Side-chain changes in a minibinder against a bacterial phosphoesterase

The target was a bacterial phosphoesterase, with this sequence: MLKILVLSDTHYYGNRSRCKELSTFIESCDKIFHLGDFISLEYYNSLKSTGKLLAVRGNNDFEIPSIKIEEDFIYNDFKIKLLHGHTENIDFLDYKFSDYNLILHGHIHHPYRSDRGSTIVASPGSVTSNRYVDYNSFMILTLDEKIDIEFVKTKS

The starting binder was: QRPLTPKERARRRVVERLARSFRESPGSRRMAELLEQLQELAALPSLSPAQEARFDRLLEQYGEAQRQQ

Predicted complex (target, then binder):
């Protein structure tokens, strides 16, 4: 069993207050996925220092060297694609990445899940700046015999 | 007939999803024309490399037309 904190579009820079709910999960989860738009190098480095981070580049991550636009993660028979999604049509991701079990993306600033055959396309939303809903959010991903996705609401 | 590959299944799935969406909320005439061509290709049991390239171009054009709605 693997428990993963999935973040996107945190948009932390300068003095912006951190989401308090995250610190417990940063400690307890085995991995942290950040799907892009950190934005600051300082926040990126803070997550990188945990030794748990797998990250992809968002369209606003100008300060962060050496993160890729896409990453693959494999655990047991689960093949997972990570990307920010700013260069893609979300409706076509399961076609483009047709041999993946899970495609995780950011960019849209709201929690999202679409089951498309044997592929799940999902996005955690943002802990700071969700649109269309009156809460902010992140995702807890559990990989065991099945893929389990929990959306966690936070105060905006 | 052999089992479909993941790509072949995904091609049929994406076109069926677009067709359902179009029936529920019709788009432009261009979108309708592109969808018809996508449906014709997705109905084939397999595509040649040239047909796969054409499918990908049509899908990109459909996405562009959606964004202009």
């Amino acid at each position: 069993m693997l428990k993963i904190l999935v973040l996107s579009d945190t948009h932390y820079y300068g003095n912006r207050s951190r989401c308090k709910e995250l610190s417990t999960f940063i400690e307890s989860c085995d991995k942290i996925f950040h799907l892009g738009d950190f934005i600051s190098l300082e926040y990126y480095n803070s997550l990188k220092s945990t030794g748990k981070l797998l990250a992809v580049r968002g369209n606003n991550d100008f300060e962060i060297p050496s993160i890729k636009i896409e990453e693959d993660f494999i655990y047991n028979d689960f093949k997972i694609k990570l990307l920010h999604g700013h260069t893609e049509n979300i409706d076509f991701l399961d076609y483009k990445f047709s041999d993946y079990n899970l495609i995780l993306h950011g960019h849209i600033h709201h929690p999202y899940r679409s089951d498309r055959g044997s592929t799940i396309v999902a996005s955690p939303g943002s802990v700071t700046s969700n649109r269309y809903v009156d809460y902010n959010s992140f995702m807890i991903l559990t990989l065991d015999e099945k893929i389990d996705i929990e959306f966690v609401k936070t105060k905006s | 007939q052999r089992p479909l590959t993941p790509k072949e299944r995904a091609r049929r799935r994406v076109v069926e999803r677009l067709a359902r969406s179009f029936r529920e909320s019709p788009g432009s005439r261009r979108m309708a024309e592109l969808l018809e061509q996508l449906q014709e290709l997705a109905a084939l049991p397999s595509l040649s490399p040239a047909q796969e390239a054409r499918f990908d171009r049509l899908l990109e054009q459909y996405g562009e037309a959606q964004r202009q709605q």

Nothing was measured in a laboratory; all structures and effects on binding were computed.

The first variant changed the binder's proline 6 to leucine, arginine 17 to proline, phenylalanine 55 to tyrosine and glycine 63 to methionine. Predicted binding dropped far below that of the parent, the best design so far. In the parent's first helix, Pro6 lay against the target's Ser98 and Asp99, while Arg17 made a salt bridge to target Asp94 and a hydrogen bond to the backbone of Asp91. In the third helix, Phe55 rested on target Tyr95, and Gly63 grazed Asn89 and Phe92. The variant could not be placed reliably. Proline lacks arginine's charge and disrupts helices, making it a plausible culprit among the four.

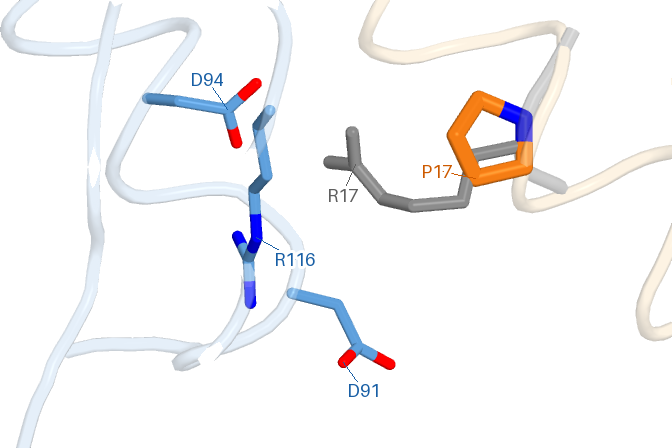
Arginine 17 to proline, overlaid on the parent's pose near target Asp91, Asp94 and Arg116, with the old side chain gray, the new one orange and target residues blue. Throughout, dashed lines are the polar contacts of just the one model drawn; only those that persist from model to model count as bonds in the text.

The next variant changed phenylalanine 55 to glutamine, leucine 59 to valine and tyrosine 62 to methionine, all in the third helix. It was predicted to bind far more weakly than the parent. Leu59 had touched both target rings, Phe92 and Tyr95, while Tyr62 only brushed Phe92. No dependable pose emerged, perhaps because polar glutamine and shorter valine covered those rings poorly.

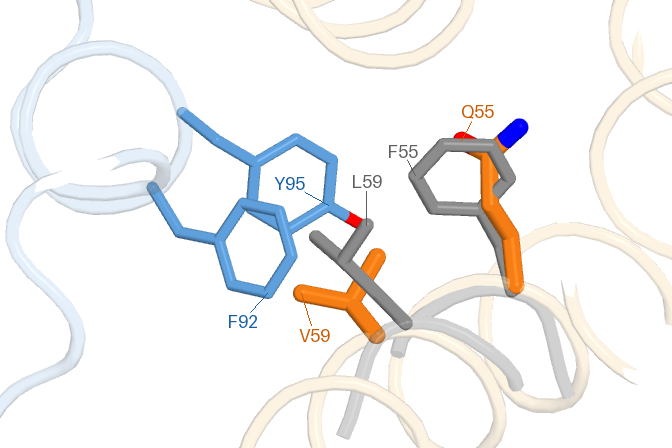
Leucine 59 to valine and phenylalanine 55 to glutamine, with target Phe92 and Tyr95.

A variant changing lysine 7 to leucine and arginine 11 to aspartate was judged by the model to bind much worse. Both original first-helix residues had lain against target Tyr95, and Lys7 also hydrogen-bonded to its backbone. The variant's position was uncertain. Leucine's side chain cannot make that bond, and short, charged aspartate offers an aromatic ring little nonpolar surface.

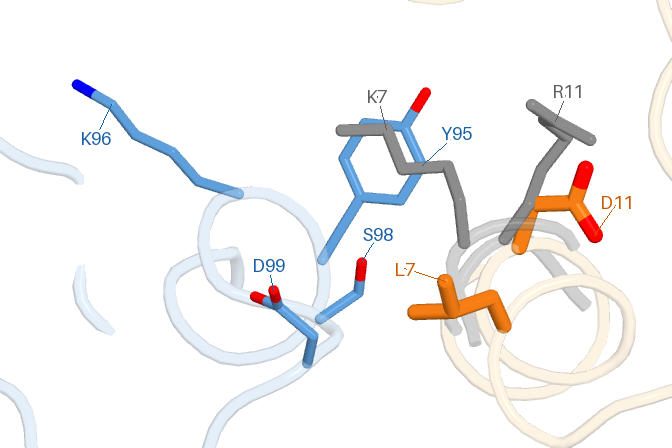
Lysine 7 to leucine and arginine 11 to aspartate, overlaid on the parent's pose near target Tyr95, Lys96, Ser98 and Asp99.

With arginine 11 changed to serine, arginine 13 to leucine, leucine 18 to glutamine and phenylalanine 55 to tyrosine, predicted binding was severely impaired. In the first helix, Arg13 had formed a salt bridge with target Asp94 and a hydrogen bond to the backbone of Arg116, and Leu18 had touched Phe92. The model settled on no pose. Lost polar bonds and thinner cover for the rings could both have contributed.

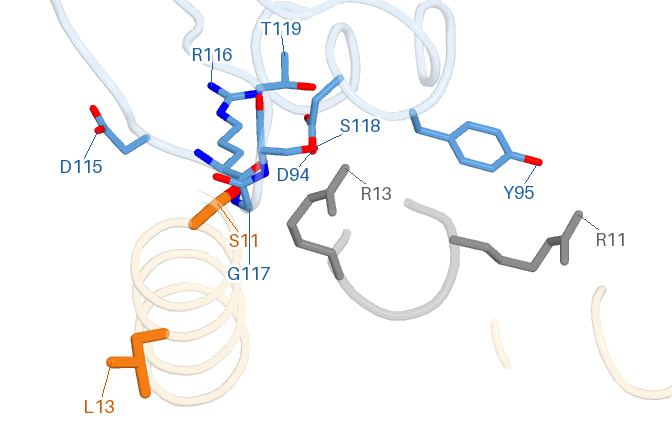
Arginine 13 to leucine and arginine 11 to serine, overlaid on the parent's pose near target Asp94, Tyr95 and Arg116.

When arginine 17 was changed to tyrosine and glutamine 66 to asparagine, computed affinity fell sharply, and the binder could not be located with confidence. Gln66, in the third helix, had only skimmed target Asn89, Asp91 and Phe92. The likelier cause was therefore the loss of Arg17, whose charge suited Asp94 despite the nearby positive charge of target Arg116.

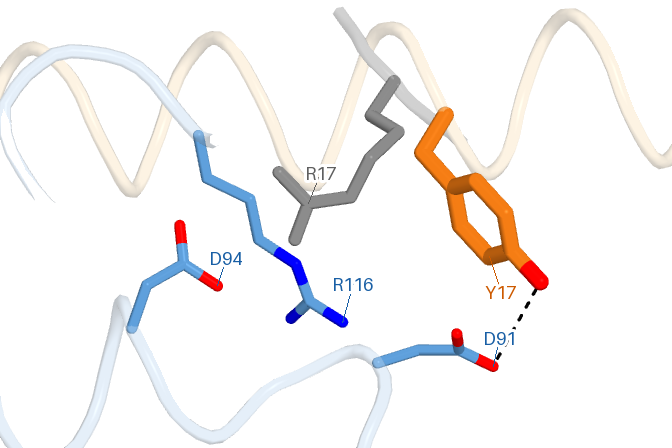
Arginine 17 to tyrosine, with target Asp91, Asp94 and Arg116.

After changes of arginine 17 to leucine, tyrosine 62 to phenylalanine and glutamine 66 to asparagine, modelled binding moved steeply downward, again without a trustworthy pose. Leucine favors helices but cannot pair with target Asp94, suggesting that position 17 needed more than helical structure. The other two changes affected marginal contacts, though they could not be cleared of blame.

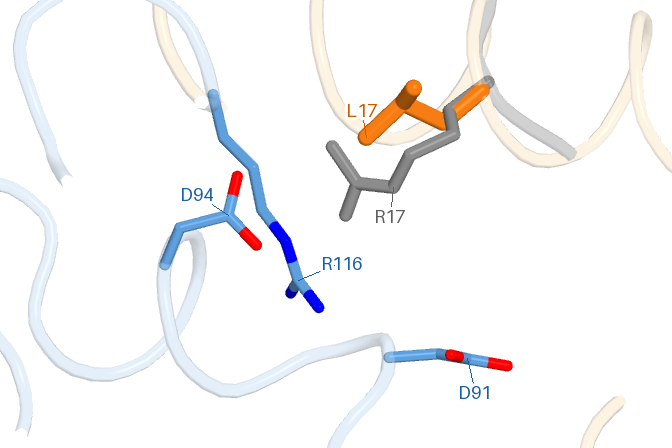
Arginine 17 to leucine, overlaid on the parent's pose near target Asp91, Asp94 and Arg116.

Another variant changed valine 14 to isoleucine, arginine 17 to tyrosine, leucine 18 to tyrosine and phenylalanine 55 to glycine. Against the parent, it was expected to bind far more weakly. Val14, in the first helix, had contacted both target Phe92 and Tyr95. No reliable complex was found. Isoleucine was a modest step, but the variant also gave up Arg17's bonds and the whole side chain of Phe55.

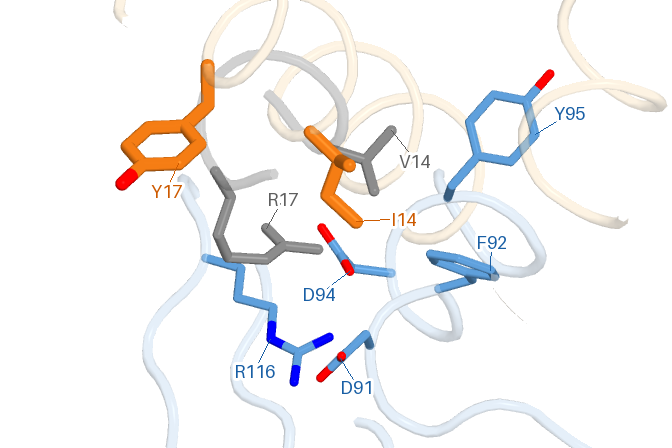
Arginine 17 to tyrosine and valine 14 to isoleucine, overlaid on the parent's pose near target Asp91, Phe92, Asp94 and Tyr95.

The variant changing arginine 13 to leucine, phenylalanine 55 to tyrosine and leucine 59 to isoleucine was rated worse in predicted binding. It kept a pose, in which Leu13 lacked arginine's bonds and scarcely reached target Arg116 and Gly117. Tyr55 still met Tyr95, but Ile59 touched only Phe92, and Val14 also lost Tyr95. A new hydrogen bond from Gln66 to target Asp91 apparently did not make up for these losses.

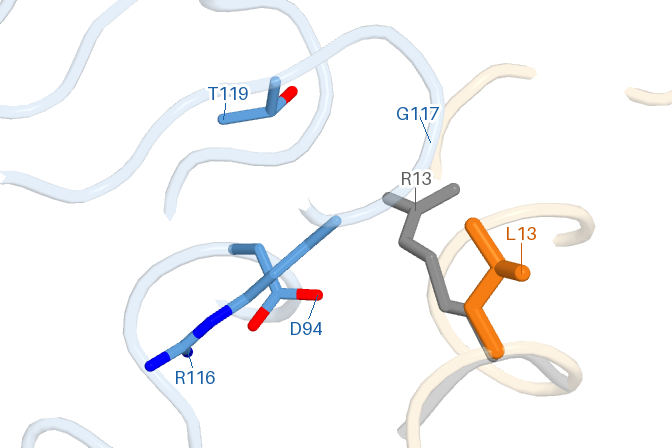
Arginine 13 to leucine, with target Asp94, Arg116, Gly117 and Thr119.

Under changes of arginine 11 to leucine, leucine 18 to alanine, glutamate 24 to glutamine and glutamate 52 to methionine, predicted binding was improved. Leu11 kept the contact with target Tyr95, and Met52 in the third helix added one that glutamate had not made. Ala18 let go of Phe92, and position 24 stayed off the interface. More nonpolar surface around Tyr95 may explain the gain, though no change was tested alone. This variant became the parent.

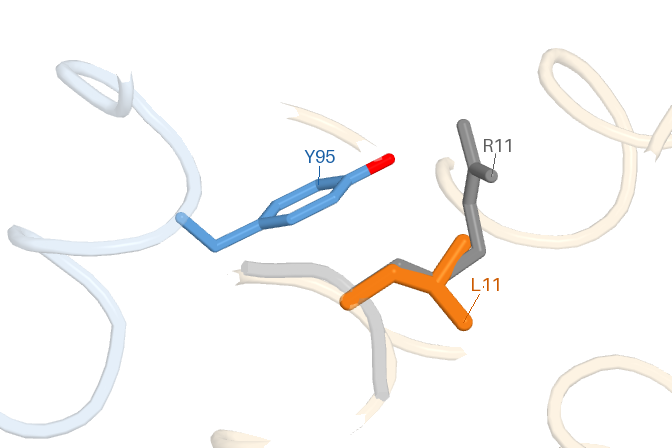
Arginine 11 to leucine, with target Tyr95.

With lysine 7 and leucine 59 both changed to phenylalanine, modelled affinity fell a long way, and no pose was convincing. Phenylalanine could not replace the hydrogen bond from Lys7 to the backbone of target Tyr95, and a ring at 59 may have been too bulky against Phe92 and Tyr95. Adding hydrophobic surface was not enough in itself.

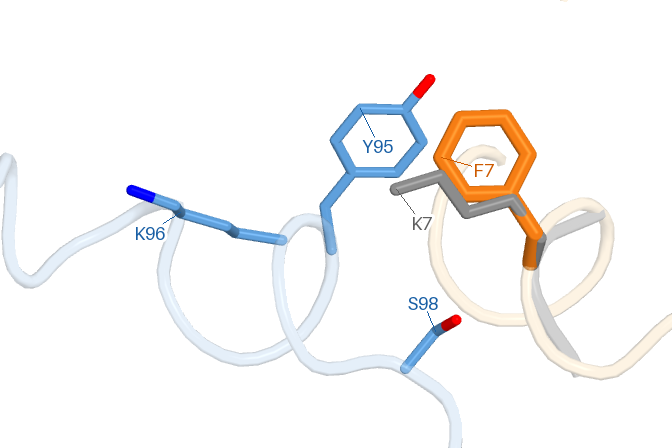
Lysine 7 to phenylalanine, overlaid on the parent's pose near target Tyr95, Lys96 and Ser98.

Per the model, changing arginine 13 to lysine and aspartate 56 to tryptophan sent binding far downward. Asp56, in the third helix, had hydrogen-bonded to target Tyr95. The variant had no secure placement. Tryptophan is much larger and lacks aspartate's accepting oxygens, while lysine keeps arginine's charge without its broad hydrogen-bonding head; either difference could have mattered.

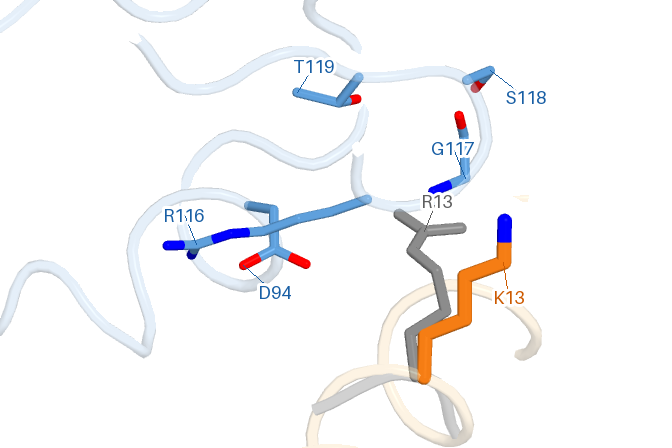
Arginine 13 to lysine, overlaid on the parent's pose near target Asp94, Arg116 and Gly117.

The variant changing proline 6 to lysine and valine 14 to leucine was predicted to bind more tightly than the parent. Lys6 rested against target Ser98, which proline had only grazed in this parent. Leu14 kept both Phe92 and Tyr95, and its extra carbon may have filled the space beside them better. Arg13 lost its salt bridge to Asp94, so that bond appeared dispensable. Both changes were carried into the new parent.

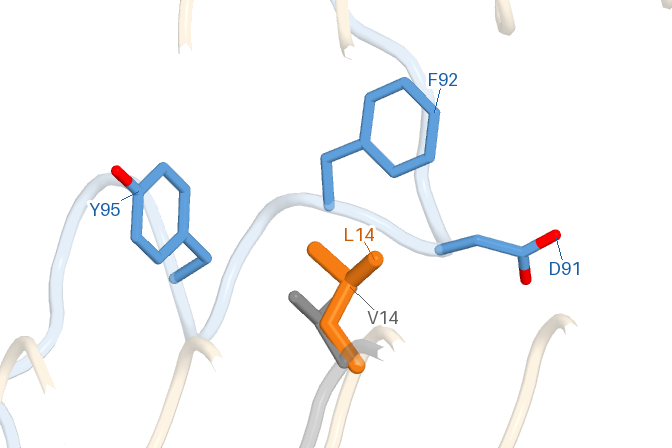
Valine 14 to leucine, with target Asp91, Phe92 and Tyr95.

Changing arginine 13 to serine, arginine 17 to lysine and glycine 63 to alanine gave a variant whose computed binding was judged much worse, with its pose unresolved. Serine was probably too short to reach the backbone of target Arg116. Lysine retained the charge at 17, but may not have engaged Asp91 and Asp94 together as arginine had.

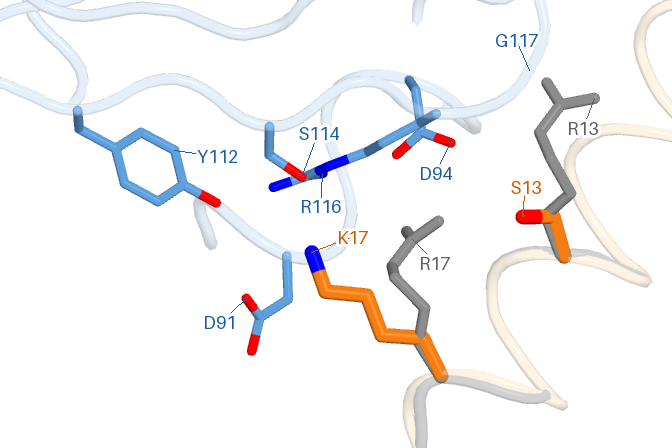
Arginine 17 to lysine and arginine 13 to serine, overlaid on the parent's pose near target Asp91, Asp94, Arg116 and Gly117.

With alanine 10 changed to serine, leucine 14 to phenylalanine and aspartate 56 to glutamine, expected binding was heavily impaired. All three original residues had touched target Tyr95, Ala10 from the first helix. The model could not place the variant firmly. Added polarity at 10, crowding at 14 or disruption of Asp56's hydrogen bond were all possible causes.

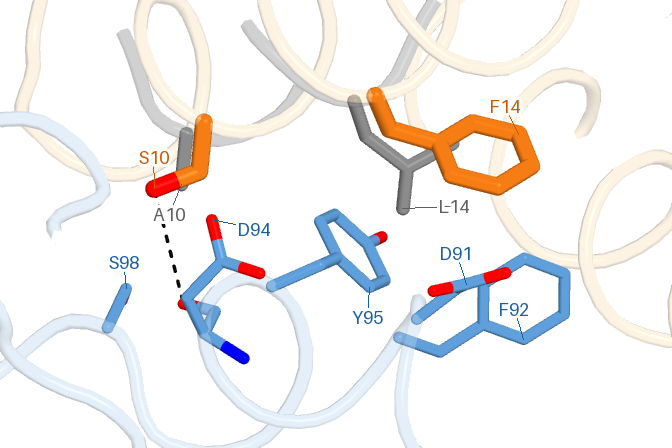
Leucine 14 to phenylalanine and alanine 10 to serine, with target Phe92, Tyr95 and Ser98 among the residues drawn.

Once leucine 14 was changed to methionine, arginine 17 to asparagine and glycine 63 to tyrosine, predicted affinity dropped steeply and the pose became doubtful. Methionine stayed nonpolar, but short, neutral asparagine could not reproduce the salt bridge to target Asp94. Tyrosine also added bulk where glycine had passed near Asn89 and Phe92.

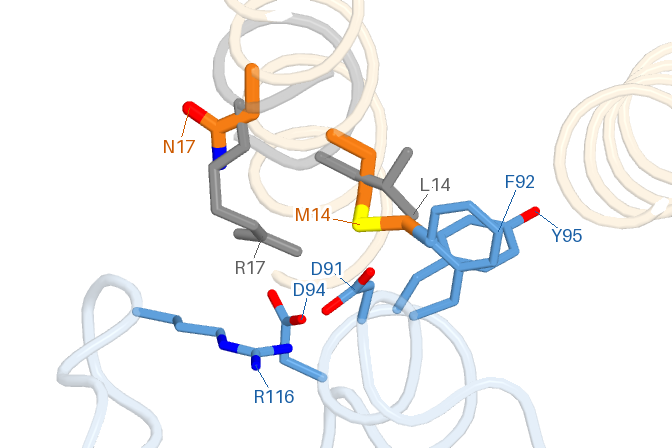
Leucine 14 to methionine and arginine 17 to asparagine, with target Asp91, Phe92, Asp94, Tyr95 and Arg116.

After changes of arginine 12 to lysine, glutamate 36 to arginine and leucine 44 to lysine, modelled binding moved upward. These positions, in the first helix, second helix and a loop respectively, had no lasting contact with the target before or after. The binder became more positively charged, but the contacts did not explain the gain. This variant became the parent.

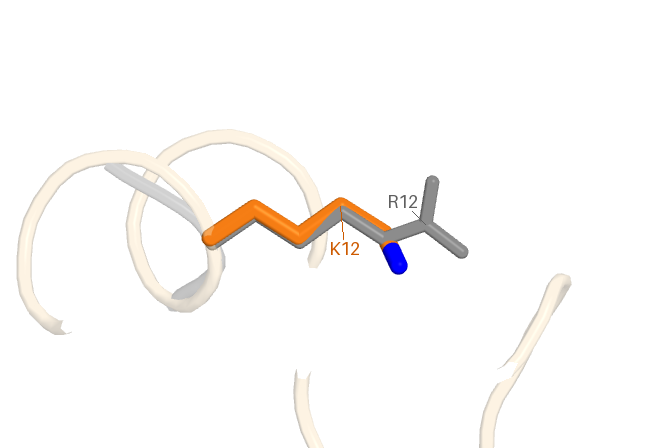
Arginine 12 to lysine, with no target residue close enough to be drawn.

A variant changing arginine 13 to serine, leucine 14 to tryptophan, arginine 17 to glutamine and phenylalanine 55 to leucine was predicted to bind far more weakly, and had no credible pose. It removed both arginines that had bonded to the target, and tryptophan probably crowded the space beside target Phe92 and Tyr95.

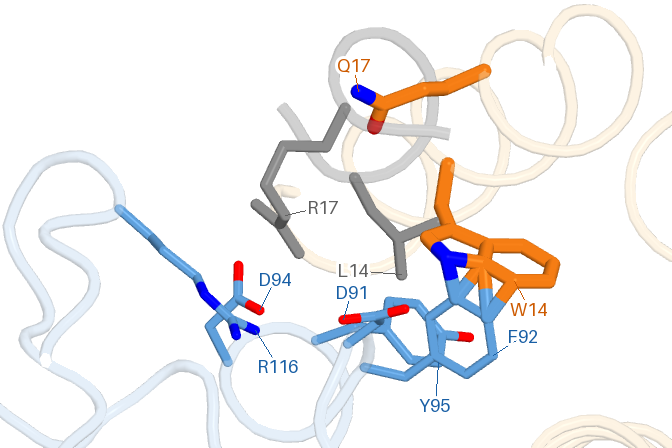
Leucine 14 to tryptophan and arginine 17 to glutamine, with target Asp91, Phe92, Asp94, Tyr95 and Arg116.

The variant changing lysine 6 to proline, lysine 7 to arginine and leucine 14 to valine was judged worse in predicted binding. Pro6 still touched target Ser98, and Val14 still met both rings. Arg7 hydrogen-bonded to Tyr95, but lost lysine's backbone bond and its contact with Ser98, while Met52 lost Tyr95. Two changes reversed an earlier gain, so arginine alone could not be blamed.

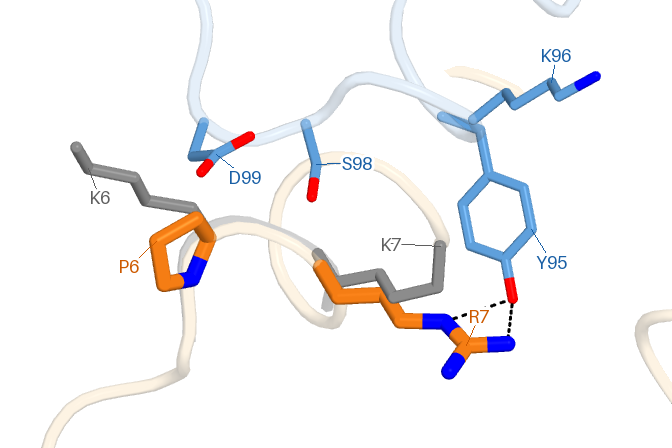
Lysine 7 to arginine and lysine 6 to proline, with target Tyr95, Lys96, Ser98 and Asp99.

The best design overall was thus the last parent, which carried Lys6, Leu11, Lys12, Leu14, Ala18, Gln24, Arg36, Lys44 and Met52. It was predicted to bind far better than the starting binder, and its modelled interface was confident.

Its sequence was: QRPLTKKERALKRLVERAARSFRQSPGSRRMAELLRQLQELAAKPSLSPAQMARFDRLLEQYGEAQRQQ

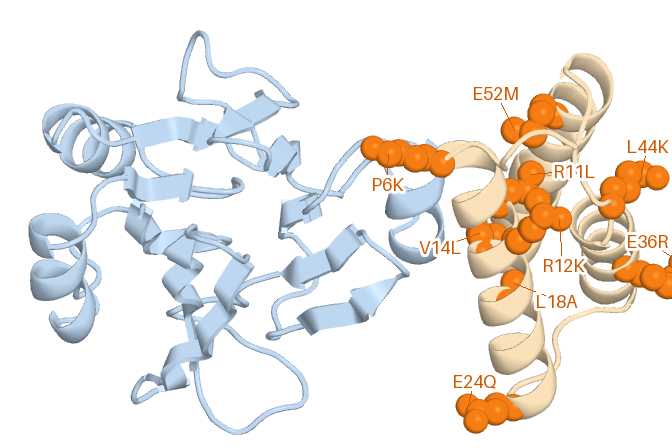
The whole final complex, with the target pale blue, the binder pale orange and side chains that differ from the start as orange spheres.

The predictions favored a binder that surrounded the target's Tyr95 and neighboring Phe92 with well-fitted nonpolar side chains. Binder Leu14 and Leu59 touched both rings, while Ala10, Leu11, Met52 and Phe55 covered Tyr95. Polar groups completed the fit: Lys7 bonded to the backbone of Tyr95 and Asp56 also bonded to that residue, Arg13 held the backbone of Arg116, and Arg17 engaged Asp91 and Asp94. At the edges, Lys6 met Ser98 and Gln66 hydrogen-bonded to Asn89.

The predictions disfavored replacing Lys7, Arg13, Arg17 or Asp56, even with similar residues. They also disfavored aromatic rings at 14 or 59, short polar residues at 11, and giving up the ring at 55. Since every variant combined several changes, these preferences were inferred from combinations and were not established for any single position.